# Reworking a nanobody against a Bacteroidota carbohydrate-binding protein

The target was a carbohydrate-binding protein from Bacteroidota, possibly a single domain of it.

Target sequence: MTSGIQKALQNLNPYQKVEAETIAWSENIKAGQNKEVGSFITAKRNLAFTQIKSVEFGVEGAKKLTVRAGTTHNSKVEIEVRVDSQKGPLIATLKVPLTGGDNRWAMVSSEVLKTTGIHDVFFIFKGQAETDIAFLDYWMLTK

Starting nanobody, numbered sequentially along the chain: QVQLQESGGGLVQPGGSLRLSCAASGTFNRSYLTGWYRQAPGKERELVASIGSGGTIAYAESVEGRFTISRDNVKNTLYLQMNSLKPEDTAMYYCRDDEYDSWGQGTQVTVSS

A model of the two together, with the target as the first chain:
Amino acid sequence: MTSGIQKALQNLNPYQKVEAETIAWSENIKAGQNKEVGSFITAKRNLAFTQIKSVEFGVEGAKKLTVRAGTTHNSKVEIEVRVDSQKGPLIATLKVPLTGGDNRWAMVSSEVLKTTGIHDVFFIFKGQAETDIAFLDYWMLTK
Amino acid sequence: QVQLQESGGGLVQPGGSLRLSCAASGTFNRSYLTGWYRQAPGKERELVASIGSGGTIAYAESVEGRFTISRDNVKNTLYLQMNSLKPEDTAMYYCRDDEYDSWGQGTQVTVSS
Repeated sequence: MTSGIQKALQNLNPYQKVEAETIAWSENIKAGQNKEVGSFITAKRNLAFTQIKSVEFGVEGAKKLTVRAGTTHNSKVEIEVRVDSQKGPLIATLKVPLTGGDNRWAMVSSEVLKTTGIHDVFFIFKGQAETDIAFLDYWMLTK
Repeated sequence: QVQLQESGGGLVQPGGSLRLSCAASGTFNRSYLTGWYRQAPGKERELVASIGSGGTIAYAESVEGRFTISRDNVKNTLYLQMNSLKPEDTAMYYCRDDEYDSWGQGTQVTVSS
């Protein structure tokens, strides 16, 4: 119940691994845990999302976003990353590879549009499958 | 149901300017034109400018300060003003409608002396 809840009073440092369950709000997301990776999340259907509040991009911002993710579906699965709202500016899109299960992961990266300062970040999962469209273990930014 | 048409590309010398337009037409409830992308020969398509529903804008570092994205929601038209063009800006430019996940056919921008 309390696992993965962000602290309300501290900006989040994205320049390290951020567990996928570190979120302020979500829709159509379920939590999971296994011994190899610890906590992870599952996007249950198209347009499932997480909101991470108060992410500190810093004065120079990030150049790259990396996620550890996977899907069981052979259809296209993507993570859109937006700032400030679910319909805010898109700053990155990641193609989630077919990995075959919630214990199988790949690292994928995308360049990030220049974003500086403090923003809420939305991870929006897109896919045509009816359920369990993607798994996310962690994400991070790099300068 | 949404048809996107880019225009405004062409051949220009370094330092020049072009204004791209992306007009949406067809049957749609609400178009949400949000981004310009480009694809240079031999490279993957990349996002260069994005605008959110509330008007917040983001740019790739390579174009910030030189390109300006804007949107006219009444006309369902997305614009990209490109100033101080460089040879590395040469690419096919595409717009995208996020609501319908659709793309235009592109407009070629070529910057050479």

All structures were computed, and every effect on binding was judged from a predicted interface rather than measured.

## 1. Position 58

It would seem from the prediction that A to D at position 58 left affinity for the target far lower. The binder's A58, in CDR2, had packed against target L113, and the mutant could not be placed with confidence. A carboxylate beside a leucine would give up water without gaining a partner, a likely cost. The starting sequence remained the working design.

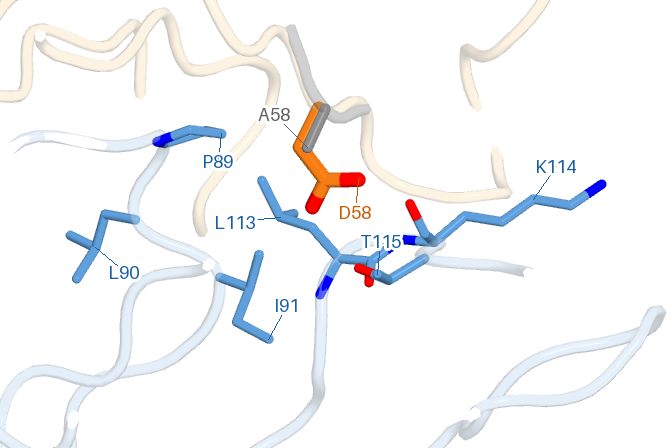
A to D at position 58, overlaid on the earlier pose near target L90, I91 and L113, with the old side chain gray, the new one orange and target residues blue. Throughout, dashed lines are the polar contacts of just the one model drawn; the text goes by what most predictions agree on, which may be fewer bonds.

## 2. Positions 53 and 56

The mutant with S to G at position 53 and T to I at position 56 probably bound far worse, as modelled. In CDR2, S53 had made a backbone-to-backbone hydrogen bond with target K87, and T56 had rested on target P89. No reliable pose emerged. Glycine could have loosened the loop, or isoleucine crowded the proline, but the effects could not be separated. Neither was kept.

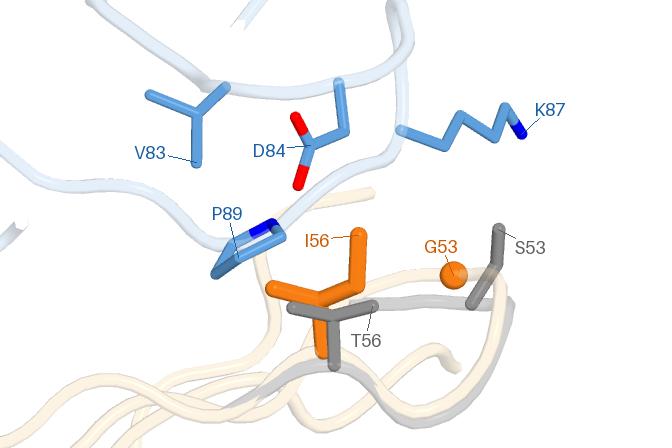
S to G at position 53 and T to I at position 56, overlaid on the earlier pose near target K87 and P89.

## 3. Positions 50 and 98

Predicted binding after S to R at position 50 and D to W at position 98 was much weaker. S50 in CDR2 had hydrogen-bonded to the backbone of target L90. D98 in CDR3 had formed a salt bridge with target R82, while lying close to the like-charged E80. Both replacements put large side chains where short polar ones had served, which may explain why the mutant found no convincing placement. It was dropped.

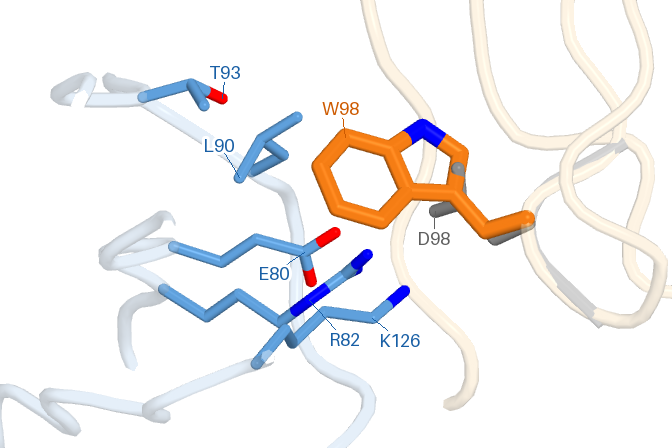
D to W at position 98, overlaid on the earlier pose near target E80, R82 and K126.

## 4. Positions 53 and 56

The modelled interface after S to Y at position 53 and T to V at position 56 was plausibly less stable. The original contacts with target K87 and P89 could not be traced, because the pose was uncertain. Tyrosine added bulk, while valine kept threonine's shape but removed its hydroxyl. Either might have been responsible, and the working design was unchanged.

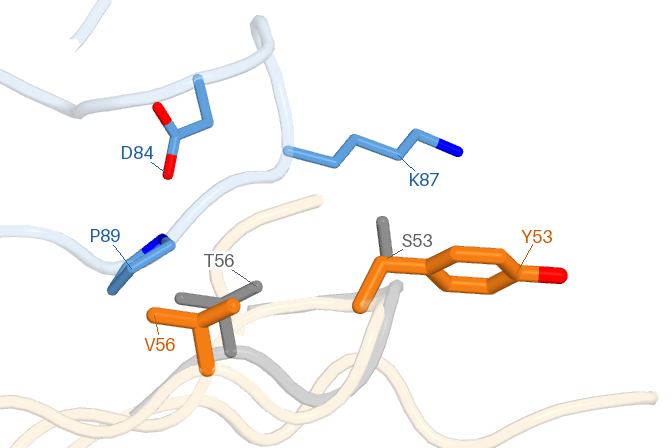
S to Y at position 53 and T to V at position 56, with target D84, K87 and P89.

## 5. Positions 96 and 98

R to K at position 96 with D to V at position 98 appeared to leave predicted affinity far lower. R96 in CDR3 had sat near target K126, and lysine preserved that pairing of like charges. Valine could not replace the salt bridge from D98 to target R82, and offered that charged patch no hydrogen bond. With no dependable pose, these remained only possible causes. Both replacements were discarded.

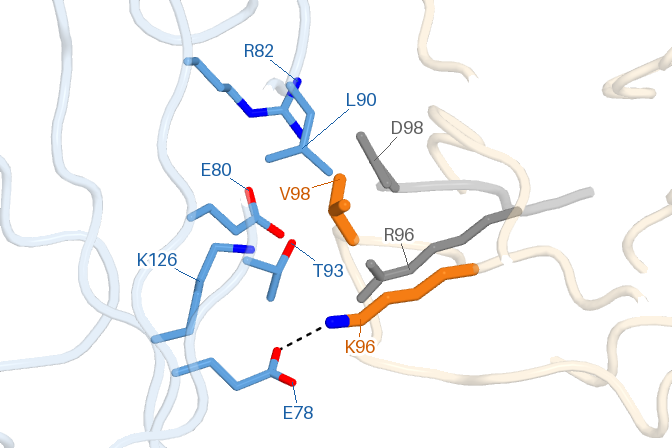
R to K at position 96 and D to V at position 98, with target E78, E80, R82 and K126.

## 6. Positions 53, 98, 99 and 101

The mutant combining S to R at position 53, D to L at position 98, E to Y at position 99 and D to E at position 101 was predicted to bind far worse. The binder's E99 had made no steady contact, but D101 had formed a salt bridge with target K76. The replacements lengthened that acid, removed the charge facing target R82 and put a positive residue by target K87. No trustworthy complex was obtained to single out a cause, and none was retained.

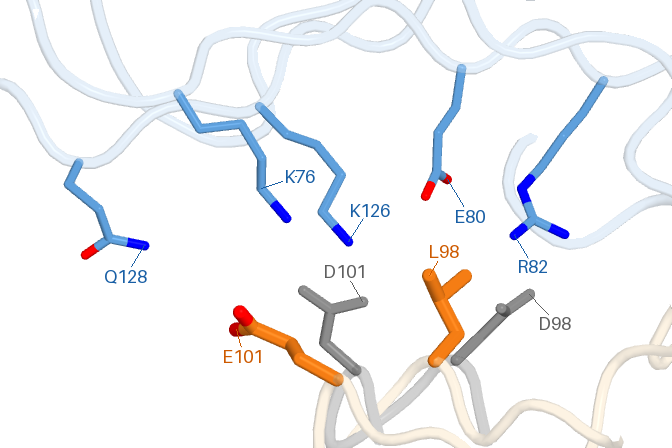
D to L at position 98 and D to E at position 101, overlaid on the earlier pose near target K76, E80 and R82.

## 7. Positions 50 and 98

Computed binding after S to K at position 50 and D to N at position 98 was much weaker. Asparagine kept the size and polarity of D98 but not its charge, while lysine was far longer than the serine that had reached the backbone of target L90. The binder again lacked a well-defined position. Both long, basic residues at position 50 had now fared badly, though always alongside a change at 98. The starting design stood.

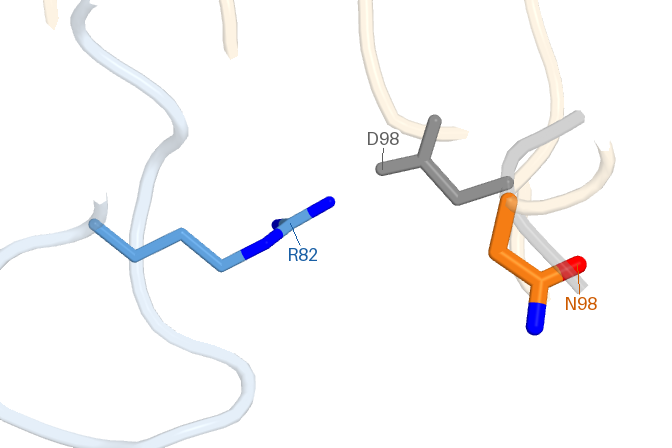
D to N at position 98, overlaid on the earlier pose beside target R82.

## 8. Position 56

With T to S at position 56, the predicted interface was plausibly more stable. Serine still packed on target P89, and the binder's framework residue E61 gained a salt bridge with target K63. Removing a methyl group while keeping the hydroxyl may have let CDR2 settle slightly differently. This mutant became the working design.

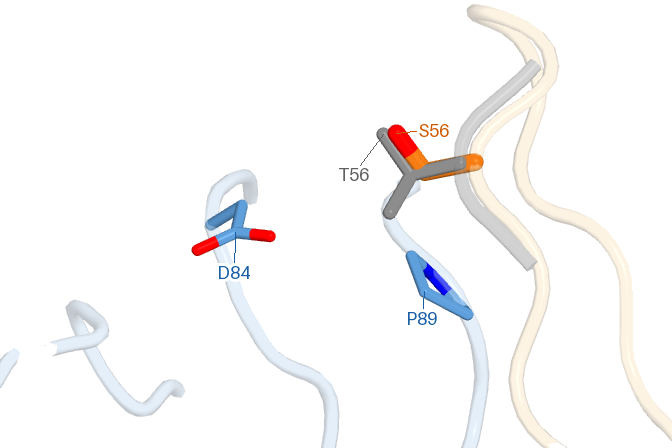
T to S at position 56, with target D84 and P89.

## 9. Positions 31 and 98

It would seem that S to L at position 31 with D to T at position 98 left computed affinity higher. Position 31, in CDR1, made no steady contact before or after. T98 exchanged the salt bridge to target R82 for a hydrogen bond, and its backbone bonded to target K126. The binder's Y32 also gained a hydrogen bond to target K87. A small neutral hydroxyl could plausibly engage R82 without repelling E80, although its contribution was not isolated. Both replacements were carried forward.

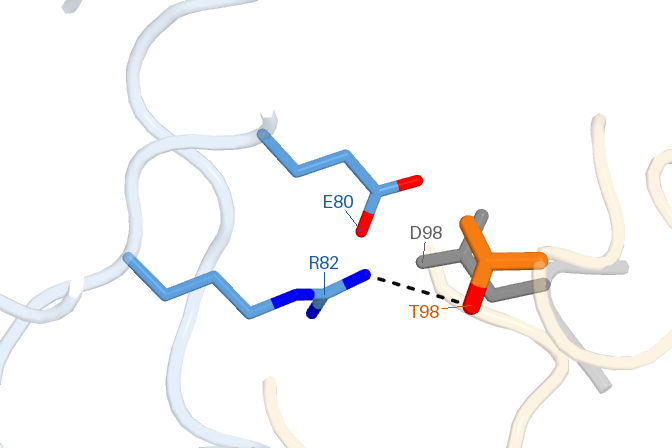
D to T at position 98, with target E80 and R82.

## 10. Position 30

The R to S mutant at position 30 probably bound about equally, according to the prediction. Neither side chain at this CDR1 position touched the target consistently, so the charge seemed to matter little. The working design kept R30.

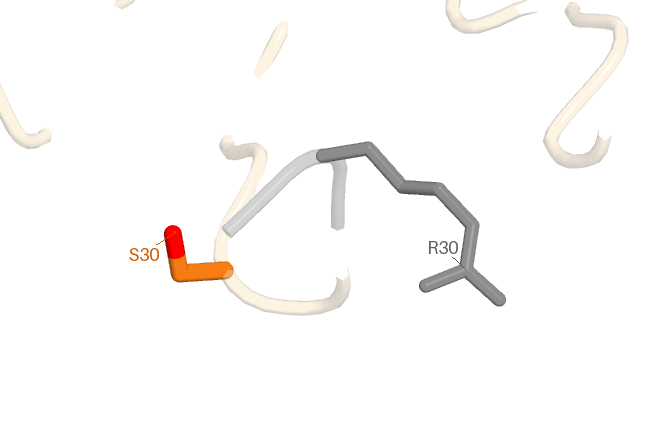
R to S at position 30, with the old binder overlaid on the new pose and no target residue near enough to draw.

## 11. Positions 51 and 58

Binding after I to F at position 51 and A to S at position 58 was expected to be much weaker. In CDR2, I51 had only grazed target P89, while A58 had packed on target L113. The mutant gave no credible pose. Serine would bring polarity to a hydrophobic contact, as aspartate had, but the larger ring at 51 could equally have distorted the loop. Neither was adopted.

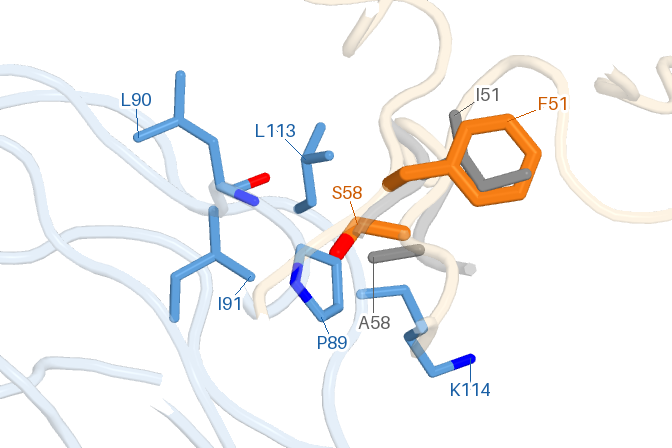
I to F at position 51 and A to S at position 58, overlaid on the earlier pose near target P89, L90 and L113.

## 12. Position 98

The computed interface after T to W at position 98 was plausibly far less stable. T98 had hydrogen-bonded to target R82 and, through its backbone, to K126, whereas the mutant had no reliable placement. Here tryptophan was tested alone, and its bulky ring seemed ill-suited to this charged patch. T98 stayed.

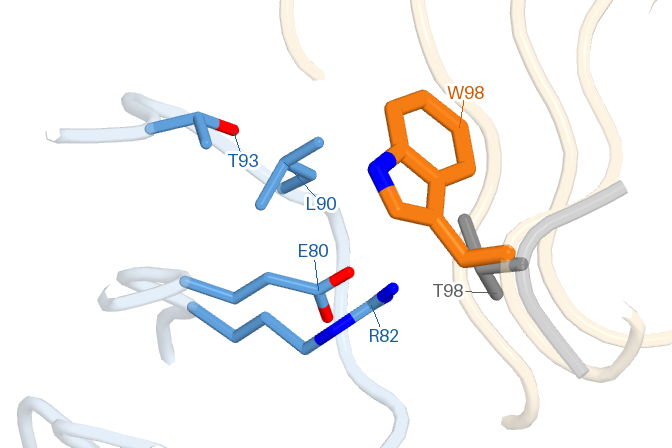
T to W at position 98, overlaid on the earlier pose near target E80, R82, L90 and T93.

## 13. Positions 29 and 57

N to S at position 29 with I to T at position 57 seemed to leave predicted affinity higher. Position 29 in CDR1 had no steady contact either way, and position 57 in CDR2 still only brushed target P89. The difference appeared at the binder's Y32, which now packed on and hydrogen-bonded to target R82, and bonded to the backbone of K87 in place of its side chain. The effect was presumably indirect, since the replaced residues' own contacts did not explain it. Both entered the working design.

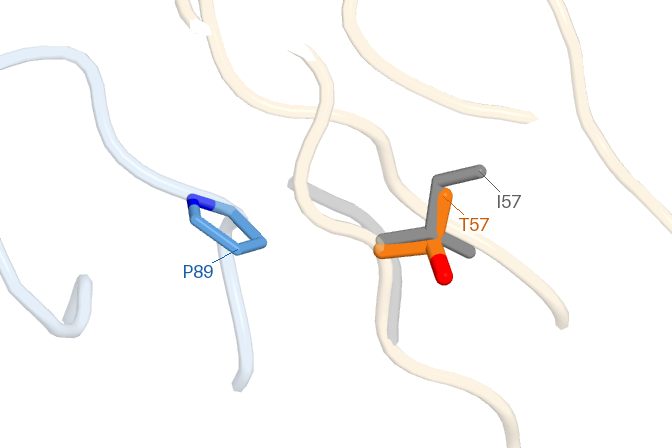
I to T at position 57, beside target P89.

## 14. Position 58

The A to Y mutant at position 58 probably bound far worse, as computed. Alanine's contact with target L113 gave way to an uncertain pose. Taken with the aspartate and serine mutants, this suggested a site that needed a side chain both small and nonpolar. A58 was retained.

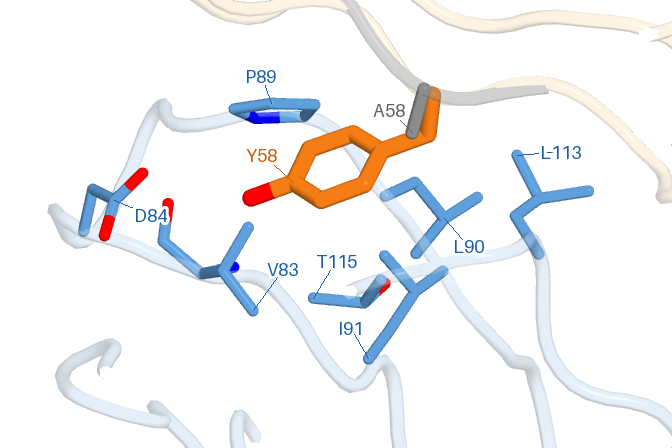
A to Y at position 58, overlaid on the earlier pose near target P89, L90, I91 and L113.

## 15. Positions 30, 34, 100 and 101

Predicted binding after R to S at position 30, T to D at position 34, Y to R at position 100 and D to F at position 101 was stronger. Positions 30 and 100 made no steady contact before or after. In CDR1, T34 had scarcely reached target R82 and L90, but D34 formed a salt bridge with R82. In CDR3, F101 gave up the salt bridge to target K76, instead bonding to it through the backbone and packing on K76, E78 and K126. The methylene stretches of such charged residues can make a good bed for a ring.

The binder's Y32 and T98 lost their hydrogen bonds to R82, and Y32 its packing on K87, while T98 gained a side-chain bond to K126. D34 and F101 were the likeliest contributors, though neither was tested alone. All four replacements were kept.

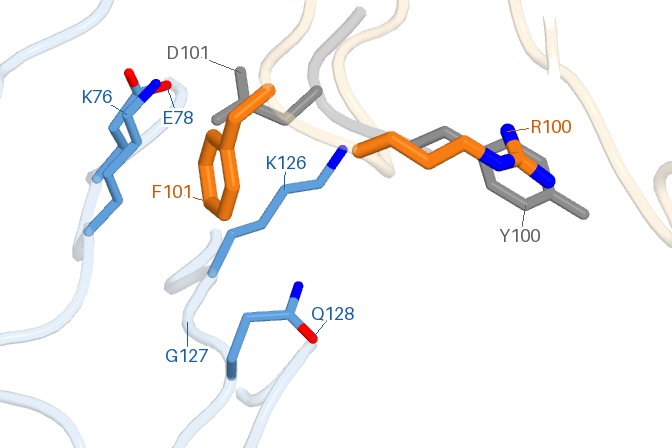
Y to R at position 100 and D to F at position 101, with the old binder overlaid on the new pose near target K76, E78 and K126.

## 16. Position 59

After Y to P at position 59, the modelled interface was plausibly far less stable. This CDR2 residue kept its backbone hydrogen bond with target K114 and even added packing there. However, the binder's S56 came off target P89, E61 came off K114, and R96 approached the like-charged K76. T98 now held K126 through its backbone instead of its side chain, and Y32 regained packing on K87. Proline may have strained the backbone and shifted its neighbours. The working design kept Y59.

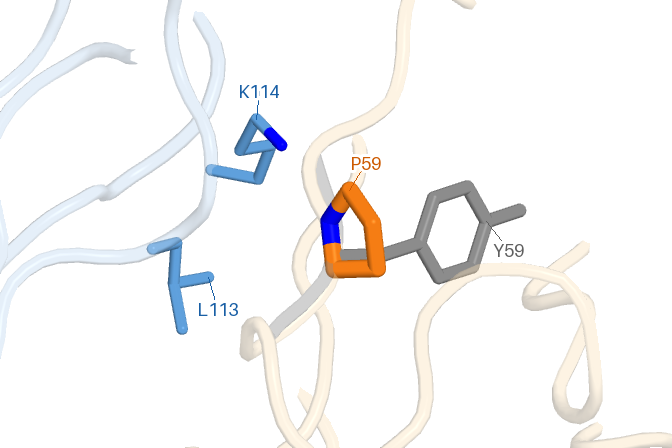
Y to P at position 59, with target L113 and K114.

## 17. Positions 56 and 101

It would seem from the prediction that S to I at position 56 with F to D at position 101 left affinity lower. I56 still packed on target P89. D101 restored the salt bridge with target K76, but lost the ring's packing on E78 and K126 and put a negative charge near E78. The binder's R96, E61 and T98 shifted as they had in the proline mutant. This fitted a preference for phenylalanine at 101, although isoleucine may have shared the cost. Neither was kept.

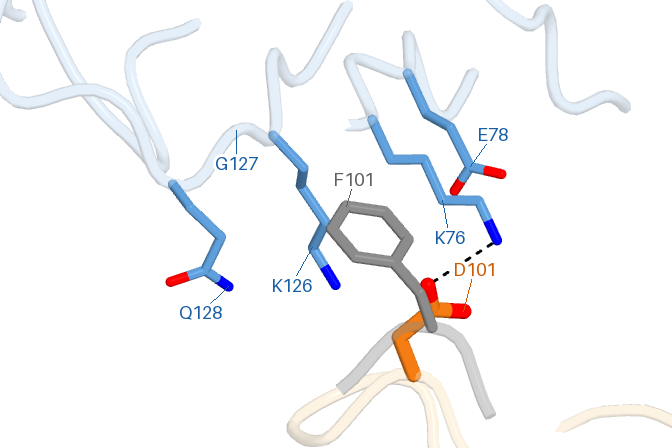
F to D at position 101, with target K76, E78 and K126.

## The resulting design

The best design was mutant 15, which had a confidently modelled interface and was predicted to bind far better than the start. It carried S29, S30, L31, D34, S56, T57, T98, R100 and F101.

Final sequence: QVQLQESGGGLVQPGGSLRLSCAASGTFSSLYLDGWYRQAPGKERELVASIGSGGSTAYAESVEGRFTISRDNVKNTLYLQMNSLKPEDTAMYYCRDTERFSWGQGTQVTVSS

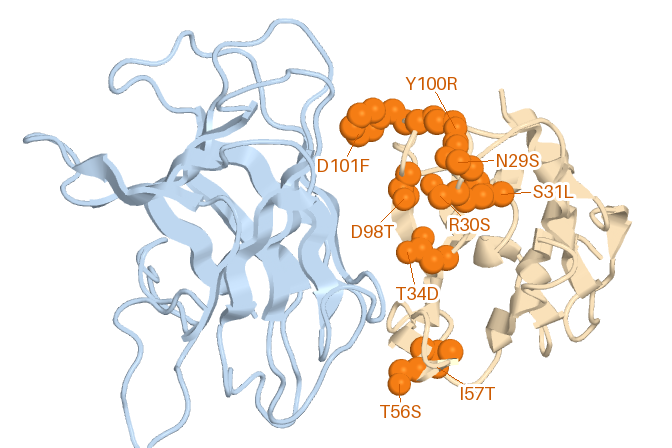
The whole final complex, with the target pale blue, the binder pale orange and side chains that differ from the start as orange spheres.

## What the target wanted

Along the target's K87 to I91 stretch and at L113, the predictions favored a close fit made largely with small side chains. The binder's S50, S53 and Y32 bonded to the target backbone, S56 rested on P89, and L47 and A58 covered L113. Beside them, Y59 bonded backbone to backbone with target K114, while E64 and E61 formed salt bridges with K114 and K63, respectively.

On the target's charged patch, the predictions favored an acid at binder position 34 facing R82, and R96 paired with E78. They also favored a small neutral hydroxyl at 98, bonding to E80 and K126, and an aromatic ring at 101 lying across K76, E78 and K126.

The clearest things to avoid, each predicted to be very costly alone, were an acid or a large ring at binder position 58, tryptophan at 98 and proline at 59. Long basic residues at 50, departures from serine at 53 and branched hydrophobic residues at 56 or 98 also fared poorly, but only in combinations, so those warnings were less certain.